A tyrosine on a β-strand marks this site on the 50S ribosomal protein L7ae from Bacillota. Valines and an isoleucine on the strands accompany it, together with part of a helix and several polar or charged side chains. The binder is a helical minibinder of 89 residues.

Target sequence: MHRLKTNSKVIGMKQTLKALENQDVKVLYVAKDAQSKVTIKAIELAKSQQIPVVYINTMVELGSVCDVEVKTATAALIK

Starting binder sequence: MNADQMEDILAVFDIFMVLVGVSPNIDSAFDQIMNFLPTVEAEAGDIIRDIERAYLRARRRGASKRRKRRILKRGLRRLKRRFERLLAQ

In silico complex, binder last:
């Protein structure tokens, strides 16, 4: 099944927060070198919903993992 | 852990597989993976310990980045197989 090999995801803080507020997130990914003021709300929402949080050391690496060529502070696997 | 949670964990292992392939600092990738794995201690604690022991032994012996990467990829495949079997029960 094509869908089983391609995970639905959102990339970037705006989309990630919207998905968290709608309780649509399965896993939150956070870059540790992003400013905490940028990521703290996403992390708090994920923890309150008992969603796993995966920390990646840098925004460059998270972007690469998400197959985008831009620095990425947060991303989410969605339902 | 329920089936939905196990599928979420499998997705995380796939992300870690990509991280191991693209990371310029394999020791950093190891640390990131090991920081997450306590989440699955009950399901795979034996595999977690095997990965840690094999990796740290290789690091102490001055192993290449390629050998360290191979250890992590093999460990992640073992974790995936464990969770796939759990889902099949």
């Amino acid at each position: 099944m094509h869908r089983l090999k391609t995970n639905s995801k959102v990339i970037g803080m705006k989309q990630t927060l919207k998905a968290l507020e709608n309780q649509d997130v399965k896993v939150l990914y956070v870059a540790k070198d992003a400013q905490s003021k940028v990521t703290i709300k996403a992390i708090e929402l994920a923890k309150s919903q008992q969603i796993p949080v995966v920390y990646i050391n840098t925004m460059v690496e998270l972007g690469s993992v998400c197959d985008v060529e831009v620095k990425t502070a947060t991303a989410a696997l969605i339902k | 852990m329920n089936a939905d949670q196990m599928e979420d964990i499998l997705a995380v292992f796939d992300i870690f597989m990509v991280l191991v392939g693209v990371s310029p600092n394999i020791d950093s990738a190891f640390d990131q993976i090991m920081n997450f794995l306590p989440t699955v201690e009950a399901e795979a604690g034996d595999i977690i310990r095997d990965i840690e022991r094999a990796y740290l032994r290789a690091r102490r012996r001055g192993a290449s980045k390629r050998r360290k990467r191979r250890i992590l990829k093999r460990g992640l495949r073992r974790l995936k197989r464990r969770f796939e079997r759990l889902l099949a029960q």

All structures and changes in binding described here come from computation, and none has been measured at the bench. Each round makes one mutation in the baseline, the best design up to that point.

## Round 1: F16V

Binding to the target is examined for the F16V variant, and the predicted result is a large loss. In the baseline, Phe16 on the binder's first helix rests against Val54 on a target strand. With valine, the binder has no reliable modelled placement, perhaps because the short, branched side chain cannot span the gap that the ring fills. Phe16 stays.

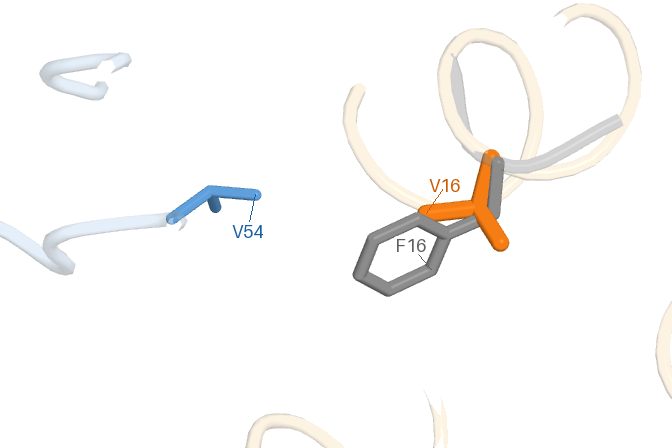
F16V is laid onto the earlier design's pose beside target Val54, with the old side chain gray, the new one orange and the target blue. Only one of the repeated predictions is pictured each time, with dashes for its possible hydrogen bonds; a bond that most other predictions lack is treated as absent in the text.

## Round 2: S23R

For S23R, the predicted outcome is a large loss of affinity. Ser23, in a binder loop, forms a hydrogen bond with target Glu61. Arginine could in principle pair with that carboxylate, but no trustworthy complex emerges. The loop may accommodate a long side chain poorly, and serine is retained.

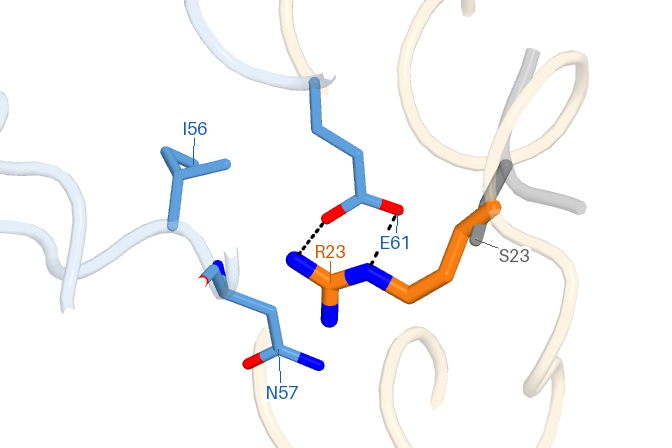
S23R is shown with target Ile56, Asn57 and Glu61.

## Round 3: V12L

Under V12L, computed affinity for the target falls sharply. Val12, on the binder's first helix, sits against target Val27 and Val54, whereas the leucine variant cannot be placed with confidence. Since both side chains are hydrophobic, size or shape is the likelier difficulty. The baseline is unchanged.

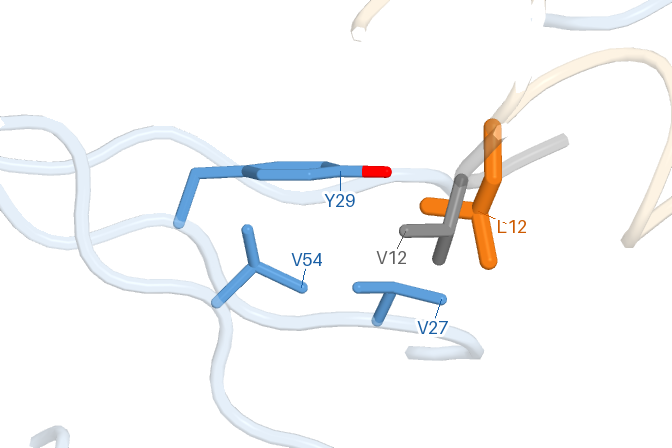
V12L is shown with target Val27, Tyr29 and Val54.

## Round 4: D8F

Predicted binding under D8F is impaired. Asp8, early in the binder's first helix, lies against target Lys26 and forms a salt bridge with it. Phenylalanine removes the charge and leaves the binder's position uncertain. A bulky nonpolar ring may be a poor neighbour for this lysine, and the mutation is dropped.

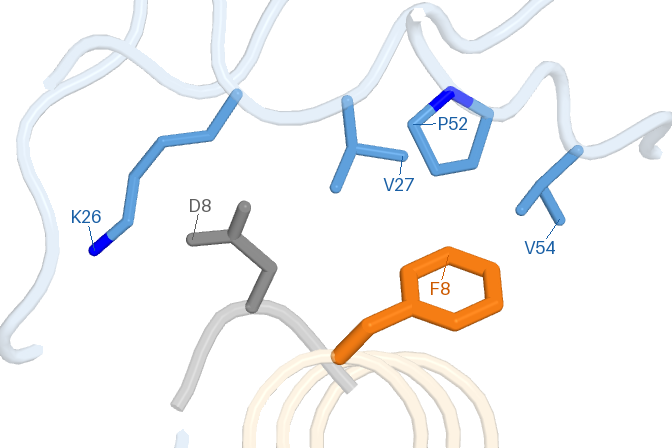
D8F is shown with target Lys26, Val27, Pro52 and Val54.

## Round 5: S23H

Once S23H is made, the binder is expected to grip the target more loosely than the baseline does. Histidine can form hydrogen bonds, as binder Ser23 does with target Glu61, but the modelled complex is too uncertain to assign contacts. Taken with arginine, it suggests that larger residues suit this loop badly. Serine again stays.

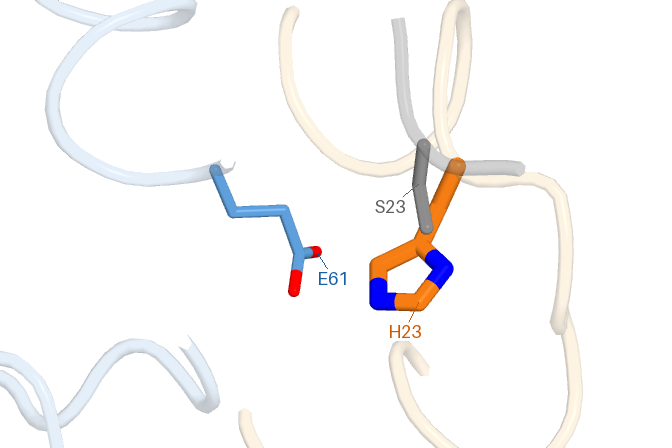
S23H is shown with target Glu61.

## Round 6: I15F

When binding is examined for I15F, the prediction is a large gain over the baseline. Ile15, on the binder's first helix, touches target Tyr29 and Val65. Phenylalanine keeps these partners and also reaches Ile56 and Leu62, so in this background it plausibly fills more of the hydrophobic space between the target's strands and helix. The hydrogen bond from binder Ser23 to target Glu61 disappears, which suggests that it is dispensable. I15F is carried forward.

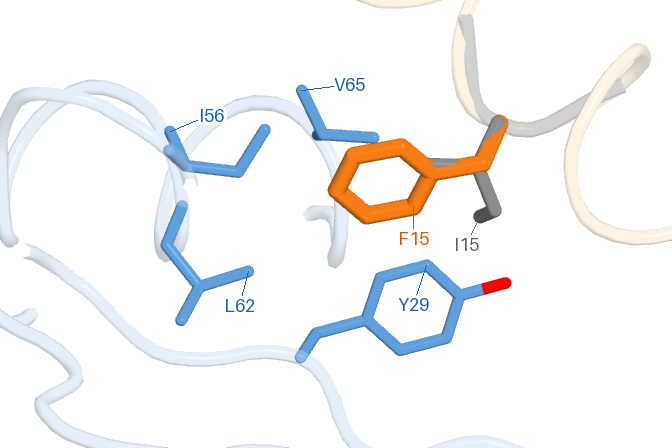
I15F is shown with target Tyr29, Ile56, Leu62 and Val65.

## Round 7: E7F

For E7F, the prediction is essentially no change in affinity. Neither glutamate nor phenylalanine at this position on the binder's first helix makes lasting contact with the target, so the added hydrophobic surface apparently goes unused. The baseline keeps Glu7.

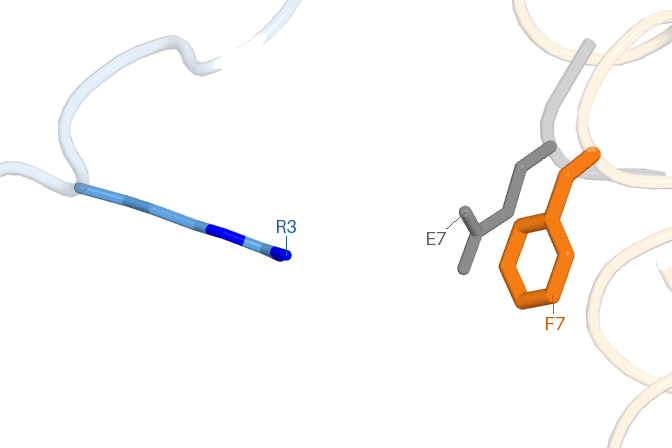
E7F is shown with target Arg3.

## Round 8: V22M

Under V22M, modelled affinity goes up. Val22, at the end of the binder's first helix, contacts Ser64 on the target helix. Methionine maintains that contact and extends to target Val65, probably because its longer, flexible side chain can cover nonpolar surface beyond the reach of valine. V22M joins I15F in the baseline.

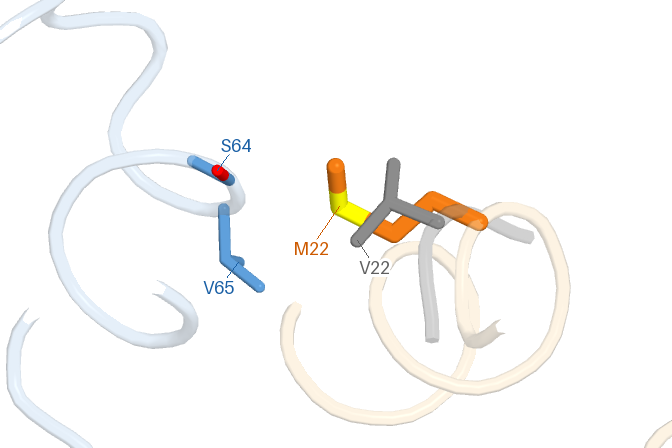
V22M is shown with target Ser64 and Val65.

## Round 9: F36M

Binding under F36M is predicted to weaken. Phe36, on the binder's second helix, leans on target Val54, whereas methionine finds no stable partner. Binder Phe16 picks up a contact with target Ile56, but this apparently does not make up for the missing ring. Phe36 is retained.

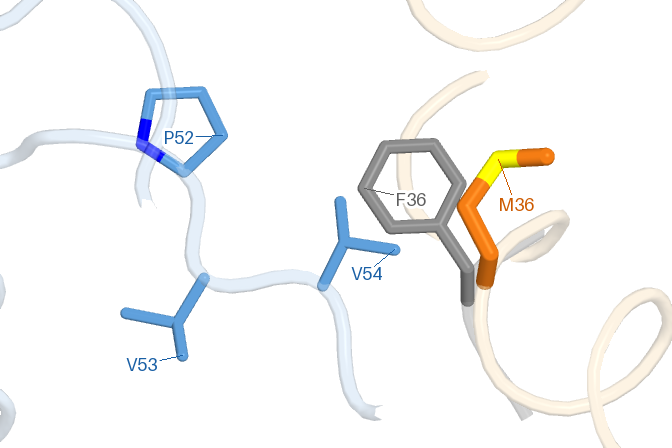
F36M is shown with target Pro52, Val53 and Val54.

## Round 10: S28Q

With S28Q in place, the binder is expected to hold the target far more loosely. Ser28, on the binder's second helix, forms a hydrogen bond with Asn57 in a target loop, and glutamine does so too. The contacts therefore do not explain the loss, although the longer side chain may be hard to accommodate. Ser28 stays.

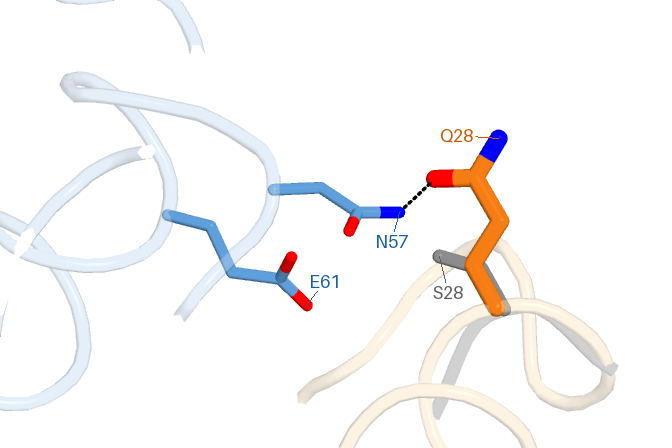
S28Q is shown with target Asn57 and Glu61.

## Round 11: Q32S

Examined for binding, the Q32S variant shows a predicted gain over the baseline. Gln32, on the binder's second helix, lies against target Ile56 and Asn57 and forms a hydrogen bond with the Asn57 backbone. Serine keeps that bond and the Ile56 contact, giving up only the packing against Asn57.

Elsewhere, binder Ser28 gains a backbone hydrogen bond with target Asn57 and a hydrogen bond with Glu61, while binder Asp14 forms a salt bridge with target Arg3. The smaller residue may let the binder settle into a position that favors these polar pairings. Q32S is carried forward.

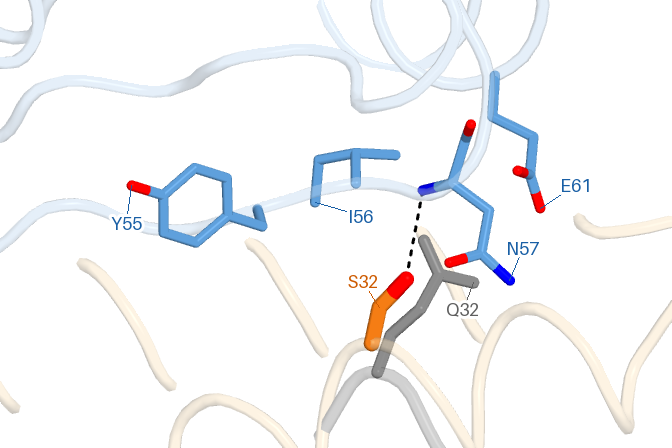
Q32S is shown with target Tyr55, Ile56, Asn57 and Glu61.

## Round 12: D8T

The computed outcome for D8T is about the same affinity as the baseline. Threonine still touches target Lys26 but cannot form the salt bridge. The charge pair thus seems optional, and the earlier loss with phenylalanine may owe more to bulk or lost polarity, though the background differs. Asp8 remains.

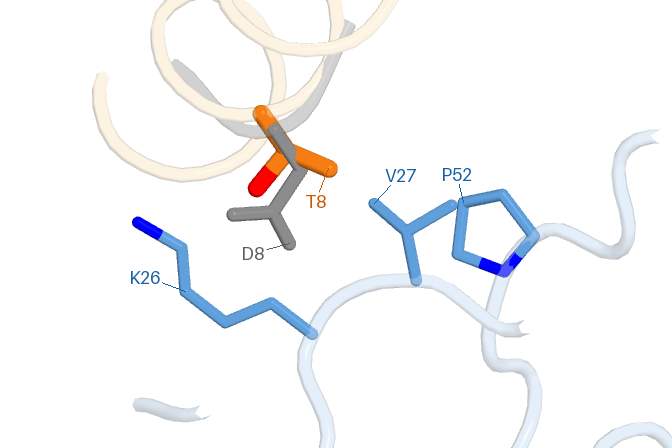
D8T is shown with target Lys26, Val27 and Pro52.

## Round 13: E84R

Under E84R, predicted affinity holds steady. Position 84 lies on the binder's fourth helix, away from the target, and neither residue makes a persistent contact across the interface. That distance probably explains why reversing the charge matters so little. The mutation is not kept.

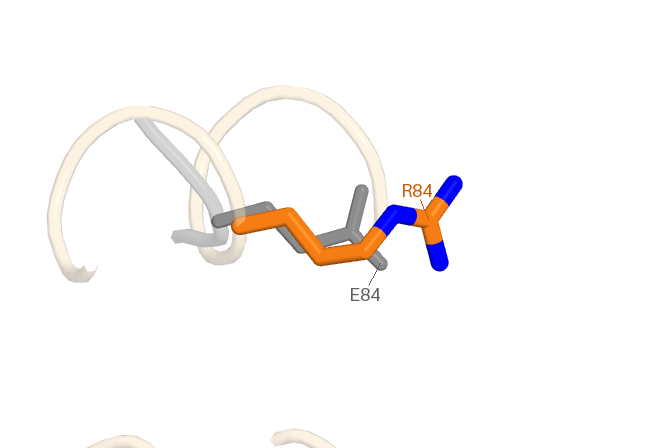
E84R is shown with no target residue near enough to be drawn.

## Round 14: N35F

Modelled binding under N35F is preserved. Asn35, on the binder's second helix, only grazes target Tyr55, while phenylalanine rests against both Tyr55 and Lys32 of the target. The extra contact brings no evident benefit, so touching more surface need not improve a design. The baseline keeps Asn35.

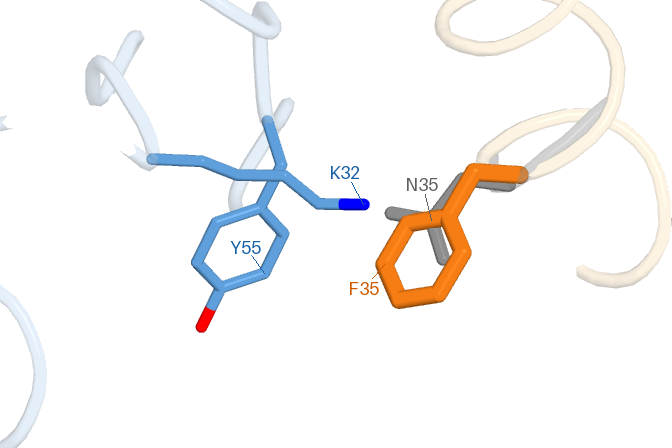
N35F is shown with target Lys32 and Tyr55.

## Round 15: F16A

Once F16A is made, the predicted grip on the target is much looser. Alanine loses the contact with target Val54, and binder Met22 no longer reaches target Val65. New contacts appear, from binder Leu19, Ser23 and Asp31 to target Ile56, Glu61 and Asn57 respectively, but evidently do not compensate. As with valine, the likely cause is too little hydrophobic bulk at position 16. Phenylalanine stays.

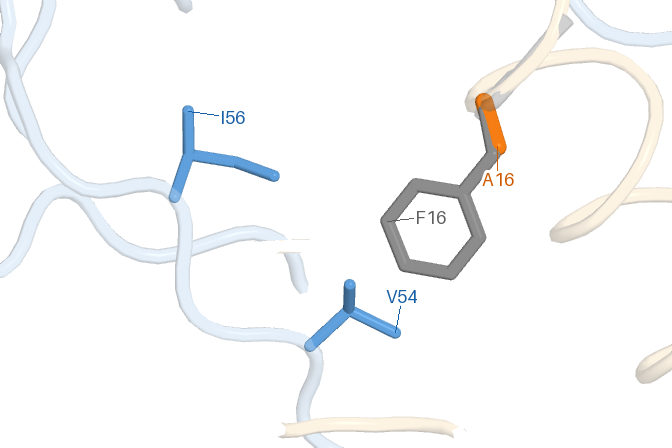
F16A is shown with target Val54 and Ile56.

## Round 16: V18N

Binding is examined for V18N, and the computed result is parity with the baseline. Val18, on the binder's first helix, sits against target Val65, which asparagine merely brushes. The salt bridge from binder Asp14 to target Arg3 is lost, while binder Ser23 regains its hydrogen bond with target Glu61. These changes may offset one another, or each may matter little. Val18 is retained.

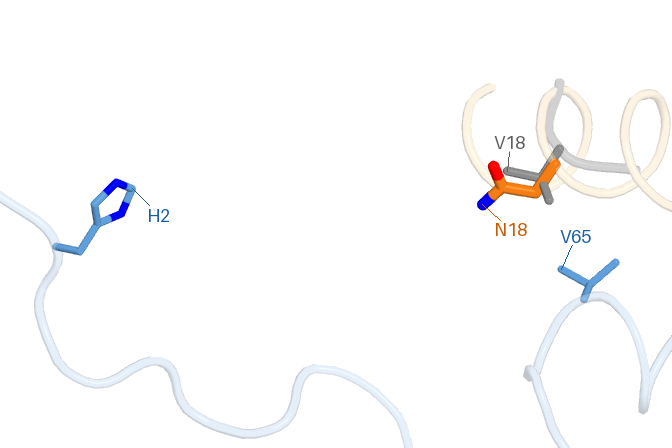
V18N is shown with target His2 and Val65.

## Round 17: F15I

For F15I, which restores the starting residue, the predicted outcome is little or no change in affinity. Isoleucine keeps target Tyr29 and Val65 as partners but loses Ile56 and Leu62. The contacts at this position do not explain why the ring matters so much in round 6 and so little here. One possibility is that Met22 and Ser32 now secure the interface enough to make its reach redundant. The baseline keeps Phe15.

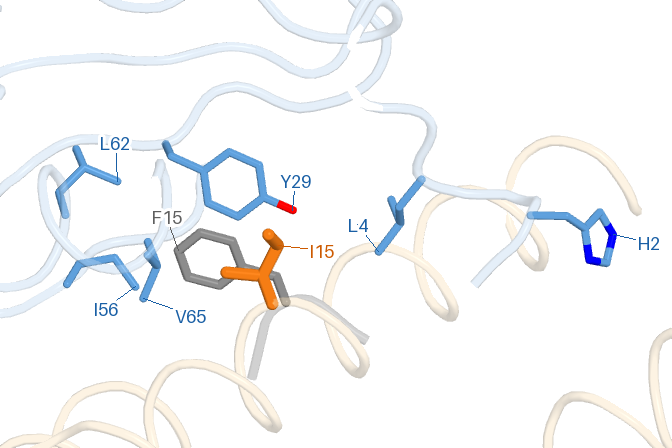
F15I is shown with target residues including Tyr29, Ile56, Leu62 and Val65.

## What the target asks of a binder

The best design overall carries I15F, V22M and Q32S. Its interface is modelled with confidence, and its predicted binding is far better than that of the start.

Final binder sequence: MNADQMEDILAVFDFFMVLVGMSPNIDSAFDSIMNFLPTVEAEAGDIIRDIERAYLRARRRGASKRRKRRILKRGLRRLKRRFERLLAQ

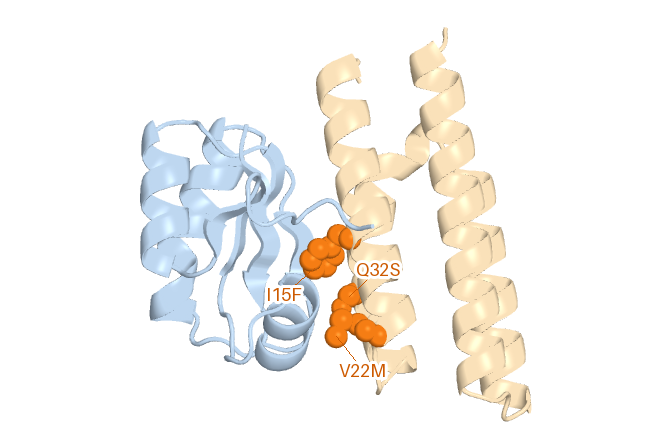
The final complex is shown with the target pale blue, the binder pale orange and the side chains that differ from the start as orange spheres.

The predictions favor a hydrophobic face fitted to the target's strands and helix. Around target Val54, they favor valine at binder position 12 and phenylalanine at 16 and 36. Against target Tyr29 and Val65, position 15 is best served by phenylalanine, although isoleucine does about as well once Met22 and Ser32 are present. Binder Leu19 and Met22 continue this face along the target helix, with methionine preferred to valine at 22.

At the polar edge around target Asn57 and Glu61, the predictions favor small hydrogen-bonding side chains, with serine at binder positions 23, 28 and 32. The salt bridges to target Lys26 and Arg3 appear less important, and binder positions 7, 18, 35 and 84 tolerate the substitutions tried. The changes to avoid, on these predictions, are removing the rings at 16 or 36, lengthening Val12 to leucine, and placing bulky residues at 8, 23 or 28.